Side chains at the interface of a minibinder and a hydrolase

The starting design was a 93-residue minibinder that laid two helices across a largely helical surface of its target, a hydrolase.

Target sequence: MATLRAPRPERATSMPERIYLAGPMSPASFGLSEAPSDWDWNHPAFNRLAAQYRAQGYEVVNPAELDAEAGDVGDLEWHEYLRRDIKVLADCTRIVMLPGWHNSKGARLEHYIASELGFEVDYL

Starting design: SKEEDEAKLQAIRDKYAPAMKKIEAKYDKKFLPIFKEIVKAIKNGKLTEKKLDEIEEKLKVVDHADDKEDNKVKAPQTKETAKEKAKQAKENQ

Co-folded model of the target and the binder:
């Protein structure tokens, strides 16, 4: 079981901490050349973690929910997804790296940006 | 079952992790100047829609440069091909 650390009490801001979840979703990030017909994009793992962090009082940006809200995974080009995600990431203060994140090009990019911005970084 | 799928996925991840790390480091290096631009824009409070348009175009150009041999010899770039790359970028989150 990945143990989530308790969040620190409210600190210098009046706003709740806003967490960005980053990690692998694609078959390629899992080393697959083709998606199984029932590939779930790792959404269950993202959604479970979002619920856990929200229960602890965090605001959570969950890319799996953003994709589901769009209703159309894959309709945007790669750079359009990155544009969306950069905007949302810029408003966060903490990033959580799901297992396997170093195999994900997008998660590595988000990790770099978050680290350079001084986010708190949690590794699962 | 889901458990069997997860075990299969983990075995595949372990097998290909070194090669995927090498490929991803190559892509990170090509994108690094753009990432530094993004960070600077955020720190300076200048991540405007116009700045995002510029960054997005740079990302697109670097991404398409990696495909130049395929583009020269194979099918022309299409919305579907760009969509597949957008899925891969999304897949990498």
């Amino acid at each position: 079981m990945a143990t989530l650390r308790a969040p620190r009490p409210e600190r210098a801001t009046s706003m709740p901490e806003r967490i960005y979840l980053a990690g692998p979703m694609s078959p390629a990030s899992f080393g697959l050349s083709e998606a199984p017909s029932d590939w779930d994009w790792n959404h269950p793992a993202f959604n479970r973690l979002a619920a856990q962090y929200r229960a602890q009082g965090y605001e959570v940006v969950n890319p799996a929910e953003l994709d589901a809200e769009a209703g159309d995974v894959g309709d945007l080009e790669w750079h359009e997804y990155l544009r969306r995600d950069i905007k949302v990431l810029a408003d966060c203060t903490r990033i959580v790296m799901l297992p396997g994140w170093h195999n994900s090009k997008g998660a590595r990019l988000e990790h770099y940006i978050a680290s350079e911005l001084g986010f708190e970084v949690d590794y699962l | 079952s889901k458990e069997e799928d997860e075990a299969k996925l983990q075995a595949i991840r372990d097998k290909y992790a070194p090669a995927m790390k090498k490929i991803e480091a190559k892509y990170d290096k090509k994108f690094l100047p753009i990432f530094k631009e993004i960070v600077k824009a955020i720190k300076n409070g200048k991540l405007t829609e116009k700045k995002l348009d510029e960054i997005e175009e740079k990302l697109k150009v670097v991404d398409h440069a990696d495909d130049k041999e395929d583009n020269k010899v194979k099918a022309p770039q299409t919305k579907e091909t760009a969509k597949e790359k957008a899925k891969q970028a999304k897949e990498n989150q």

From the binder's first helix, F31, L32, F35, I38, V39 and I42 covered a hydrophobic patch that included target W78, I86, Y112, I113 and L117. From the second, E49, D53 and E56 formed salt bridges with target R83. All structures and outcomes described here were predicted by a model, and none was measured in an experiment.

The first variant changed K to F at binder position 74 and performed about like the start in silico. Neither side chain at this second-helix site kept a steady hold on the target, which may explain the indifference.

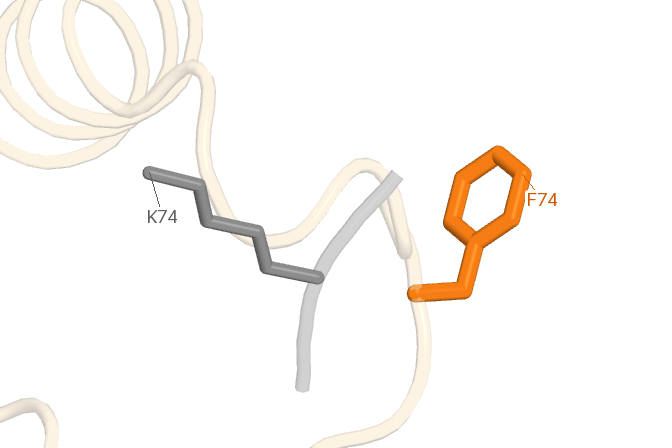
K to F at position 74, with the old side chain gray and the new one orange; target residues, blue elsewhere, are too distant to appear. Here and below, any dashes link polar atoms that lie close in one sampled model; a bond that most other predictions lack is treated as absent in the text.

Changing D to S at position 63, K to R at position 85 and A to K at position 86 was predicted to be tolerated, without gain. Binder S63 still touched target W78, position 85 remained free, and position 86 lost target E77. The pose shifted, and binder D28 lost its salt bridge to target R108.

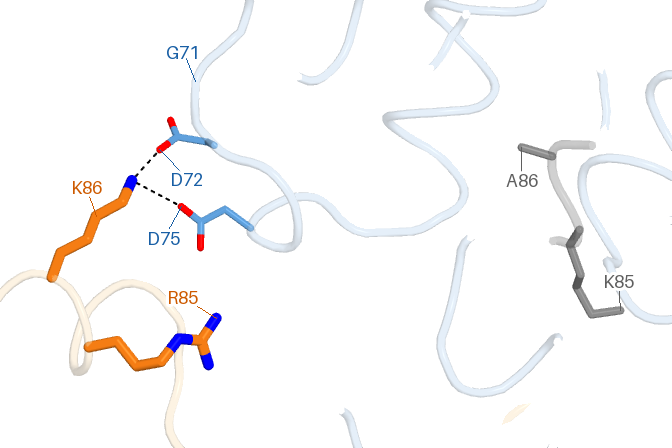
K to R at position 85 and A to K at position 86, with target G71, D72 and D75.

With K to L at position 90, the modelled interface held level. The lysine had touched target Y81 and paired with target D67, but also sat near the like charge of target R84. Leucine made no lasting contact, so an attraction and a repulsion may have disappeared together.

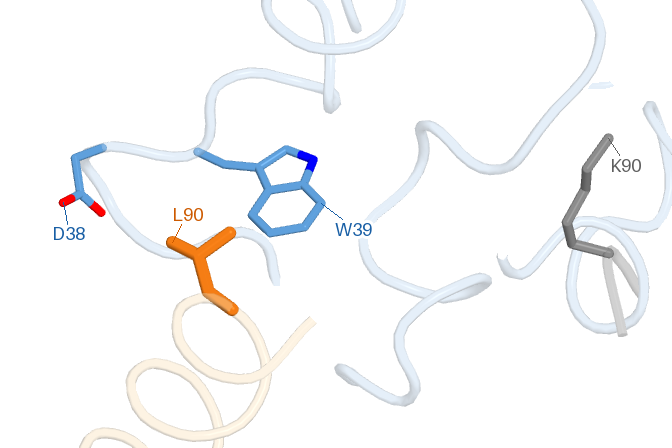
K to L at position 90, with target D38 and W39.

A variant combining D to S at position 5, D to L at position 28 and D to V at position 53 underperformed in silico. Binder D5 had lain near target D38, while the other two aspartates had paired with target R108 and R83. Losing those salt bridges was a plausible cause, but the variant could not be placed reliably, and no single edit could be blamed.

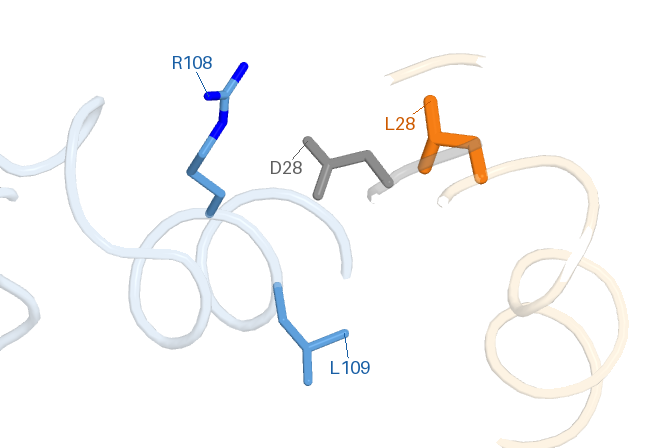
D to L at position 28, with target R108 and L109.

L to Y at position 52 made little predicted difference. The larger ring kept leucine's contacts with target R83 and K87 and also reached I86. As the pose shifted, some packing elsewhere was lost, including binder L59 against target L82, perhaps offsetting the addition.

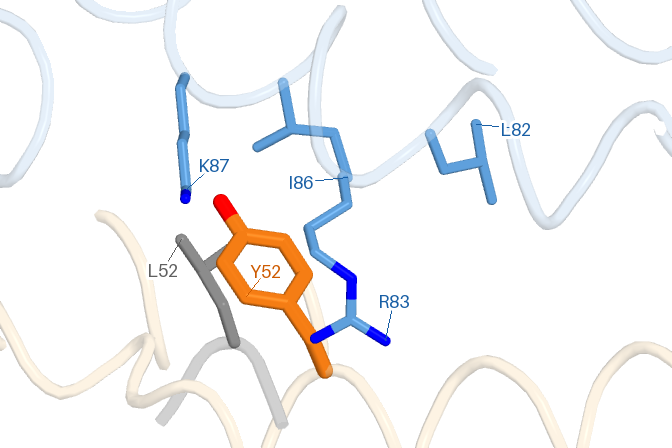
L to Y at position 52, with target L82, R83, I86 and K87.

The edit of L to D at position 9 was predicted to be tolerated. Leucine had rested against target L32 and W39, whereas aspartate found no regular partner. This hydrophobic contact early in the first helix therefore seemed dispensable.

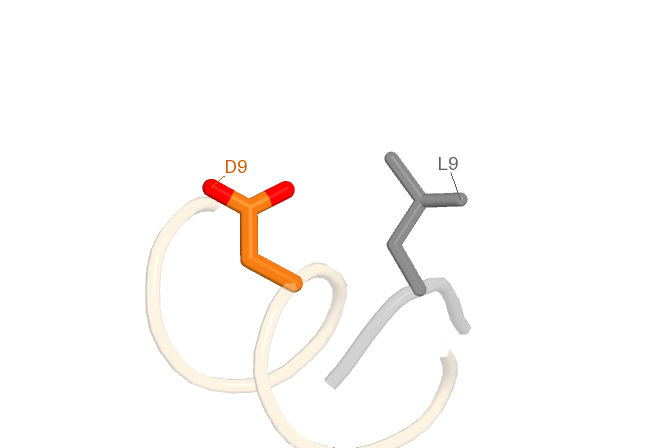
L to D at position 9, with no target residue near enough to draw.

After A to L at position 89, the modelled interface neither improved nor deteriorated. Alanine had touched target W78, but in the shifted pose leucine had no stable contact, so its extra bulk apparently went unused.

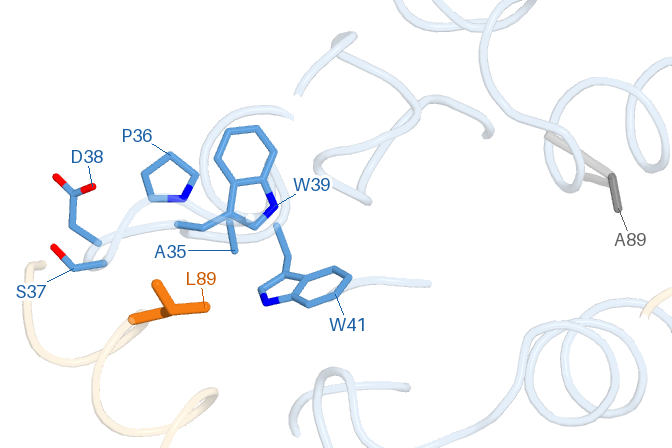
A to L at position 89, with target residues including P36, D38, W39 and W41.

Together, F to Y at position 31, V to W at position 39 and E to F at position 91 were predicted to be damaging. Binder Y31 stayed on target W78, and binder W39 added target L117 to valine's contacts. Binder F91 lost the hydrogen bonds to target S26 and S29, and the binder adopted a different pose. The edits' effects could not be separated, and the start remained the best design so far.

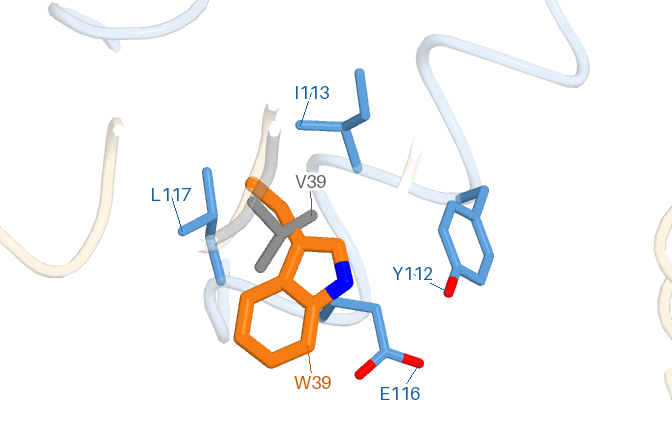
V to W at position 39, with target Y112, I113, E116 and L117.

The next variant carried E to D at position 24, I to T at position 38 and K to F at position 74, and it outperformed the start in silico. In a shifted pose, the shorter binder D24 let go of target R108, threonine retained target I86 and I113, and phenylalanine had no steady partner. These contacts did not explain the gain. All three edits were carried forward.

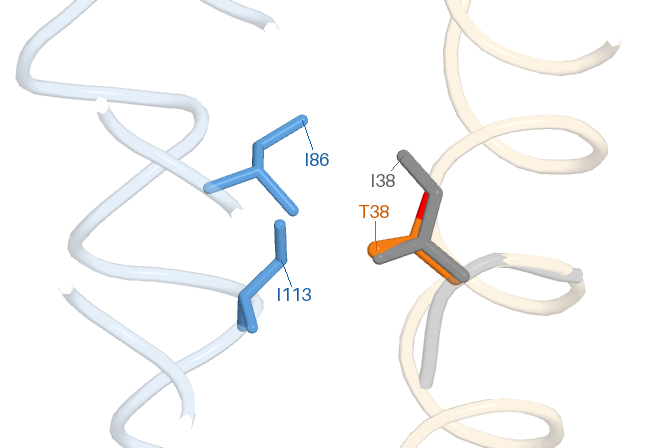
I to T at position 38, with target I86 and I113.

On that background, M to R at position 20 improved the modelled interface greatly. Methionine had touched target N103, whereas arginine lay against G31 in a target loop. As the pose shifted, binder R13 reached target G31 and L32, and binder Q77 hydrogen-bonded to the G31 backbone. A long, polar side chain probably suited this loop and helped its neighbors settle there. The edit was kept.

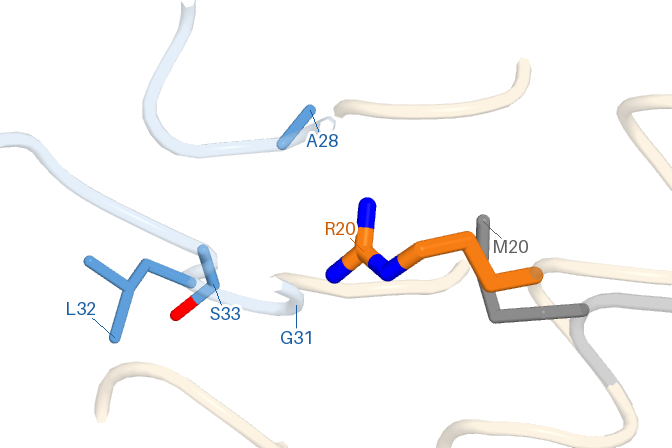
M to R at position 20, with target A28, G31, L32 and S33.

F to G at position 35 was predicted to be advantageous. Phenylalanine had pressed against target L109 and Y112, while glycine only grazed them and I113. Binder D28 gained packing against target R108. Glycine usually costs helix stability, but removing the ring may have let the helix seat more comfortably. This variant became the best design so far.

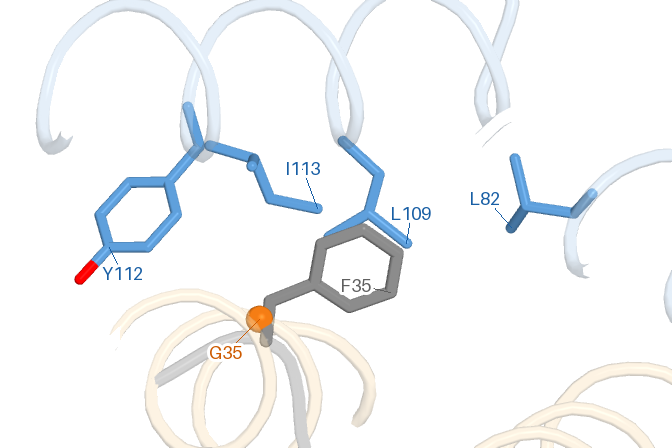
F to G at position 35, with target L82, L109, Y112 and I113.

The reverse edit of R to M at position 20 underperformed by a wide margin in silico. Methionine made no persistent contact, binder R13 slipped from target G31 and L32 to F30, and binder T78 lost a hydrogen bond to target S33. This supported the inference that arginine organized the contacts with the loop, and it was retained.

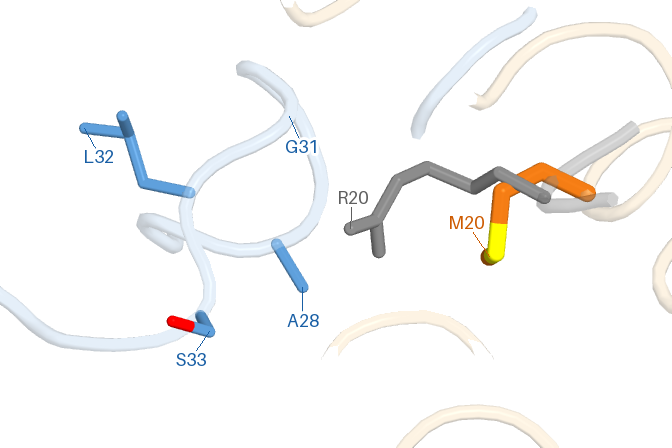
R to M at position 20, with target A28, G31, L32 and S33.

A variant with V to W at position 39, I to L at position 55 and F to L at position 74 roughly matched the best design so far in silico. Tryptophan hydrogen-bonded to target Y112 and reached L117, while binder K36 and K43 lost their contacts there, suggesting an even trade. Position 55 gave up a faint contact with target I86, and position 74 settled against target S33. The edits were not kept.

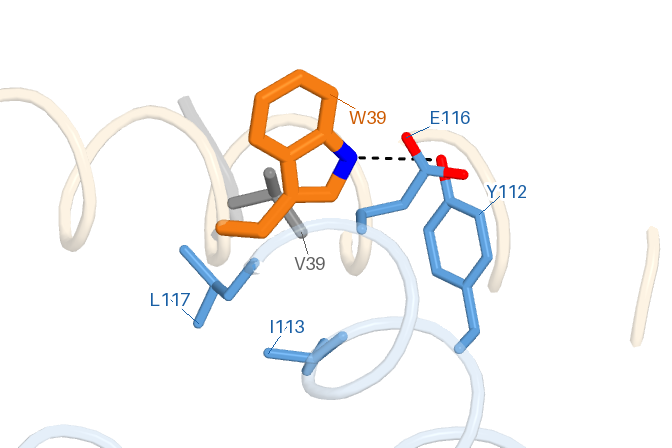
V to W at position 39, with target Y112, I113, E116 and L117.

With R to W at position 20, E to Y at position 56 and K to N at position 60, the modelled interface deteriorated sharply. Tryptophan lay against target H102 and N103 instead of G31, and binder R13 lost its hold on the loop. Tyrosine gave up the salt bridge to target R83, while asparagine added a hydrogen bond to target H79. Losing binder R20 probably contributed, although the other edits were never tested alone.

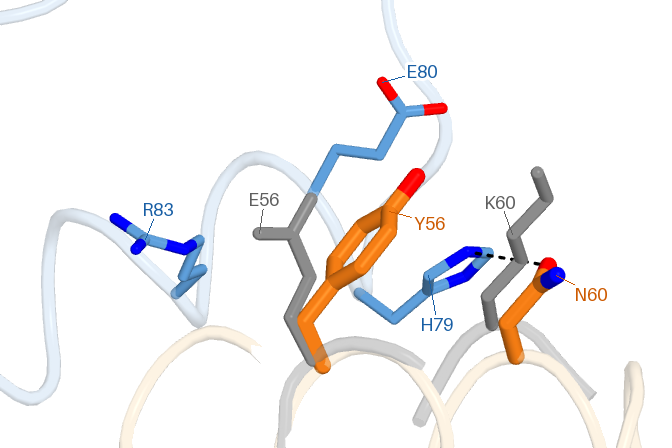
E to Y at position 56 and K to N at position 60, with target H79, E80 and R83.

D to Y at position 66 was predicted to be tolerated but brought no advantage, and was not carried forward. The ring leaned on target K105 where aspartate had formed a salt bridge, and binder D67 also lost its bridge to that lysine. Packing along the lysine's hydrocarbon stem may have compensated.

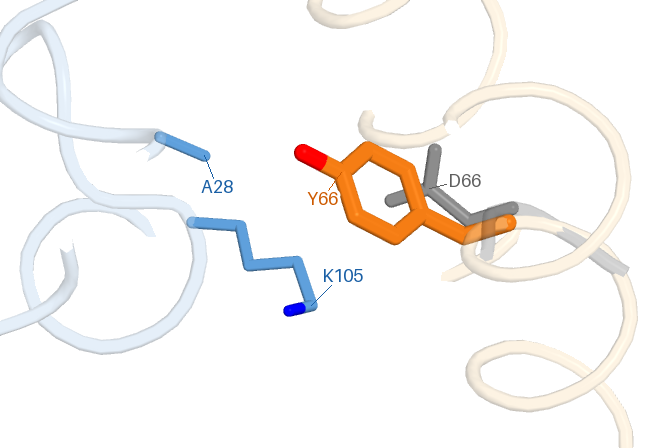
D to Y at position 66, with target A28 and K105.

Changing D to V at position 63 made the modelled interface deteriorate. Valine still touched target W78 and K105, but the salt bridges to K105 from binder positions 63, 66 and 67 all vanished. Since the latter two had been expendable in the previous variant, binder D63 appeared to anchor this acidic cluster.

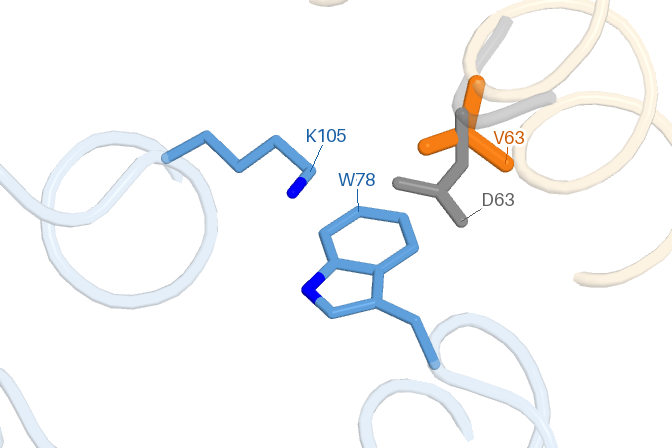
D to V at position 63, with target W78 and K105.

The best design overall combined M to R at position 20, E to D at position 24, F to G at position 35, I to T at position 38 and K to F at position 74. It far outperformed the start in silico. Its interface was predicted with confidence, and binder D24 now formed a salt bridge with target R108.

Final design: SKEEDEAKLQAIRDKYAPARKKIDAKYDKKFLPIGKETVKAIKNGKLTEKKLDEIEEKLKVVDHADDKEDNKVFAPQTKETAKEKAKQAKENQ

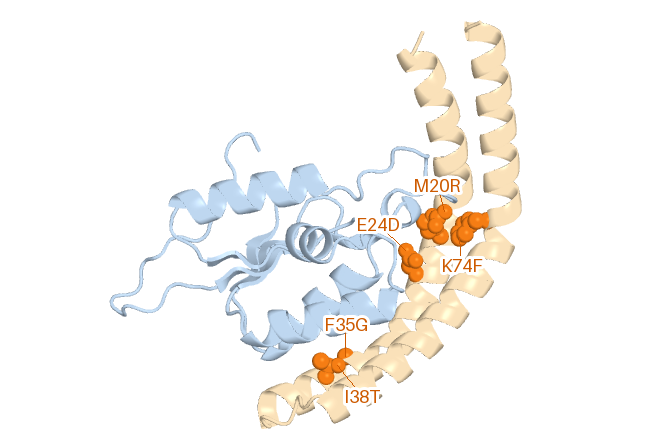
The final complex, with the target pale blue, the binder pale orange and side chains that differ from the start as orange spheres.

Against this target, the predictions most clearly favored arginine at binder position 20, which joined binder R13, Q77 and T78 along the target loop from G31 to E34. They preferred glycine to phenylalanine at position 35, with binder F31, L32, V39, I42 and L59 supplying hydrophobic cover. The favored design also met the target's basic residues with acids: positions 24 and 28 faced R108, positions 49, 53 and 56 faced R83, and positions 63, 66 and 67 faced K105. The predictions argued against methionine at position 20 and valine at position 63 and, less certainly because the edits came in groups, against stripping away the acids facing target R83 and R108.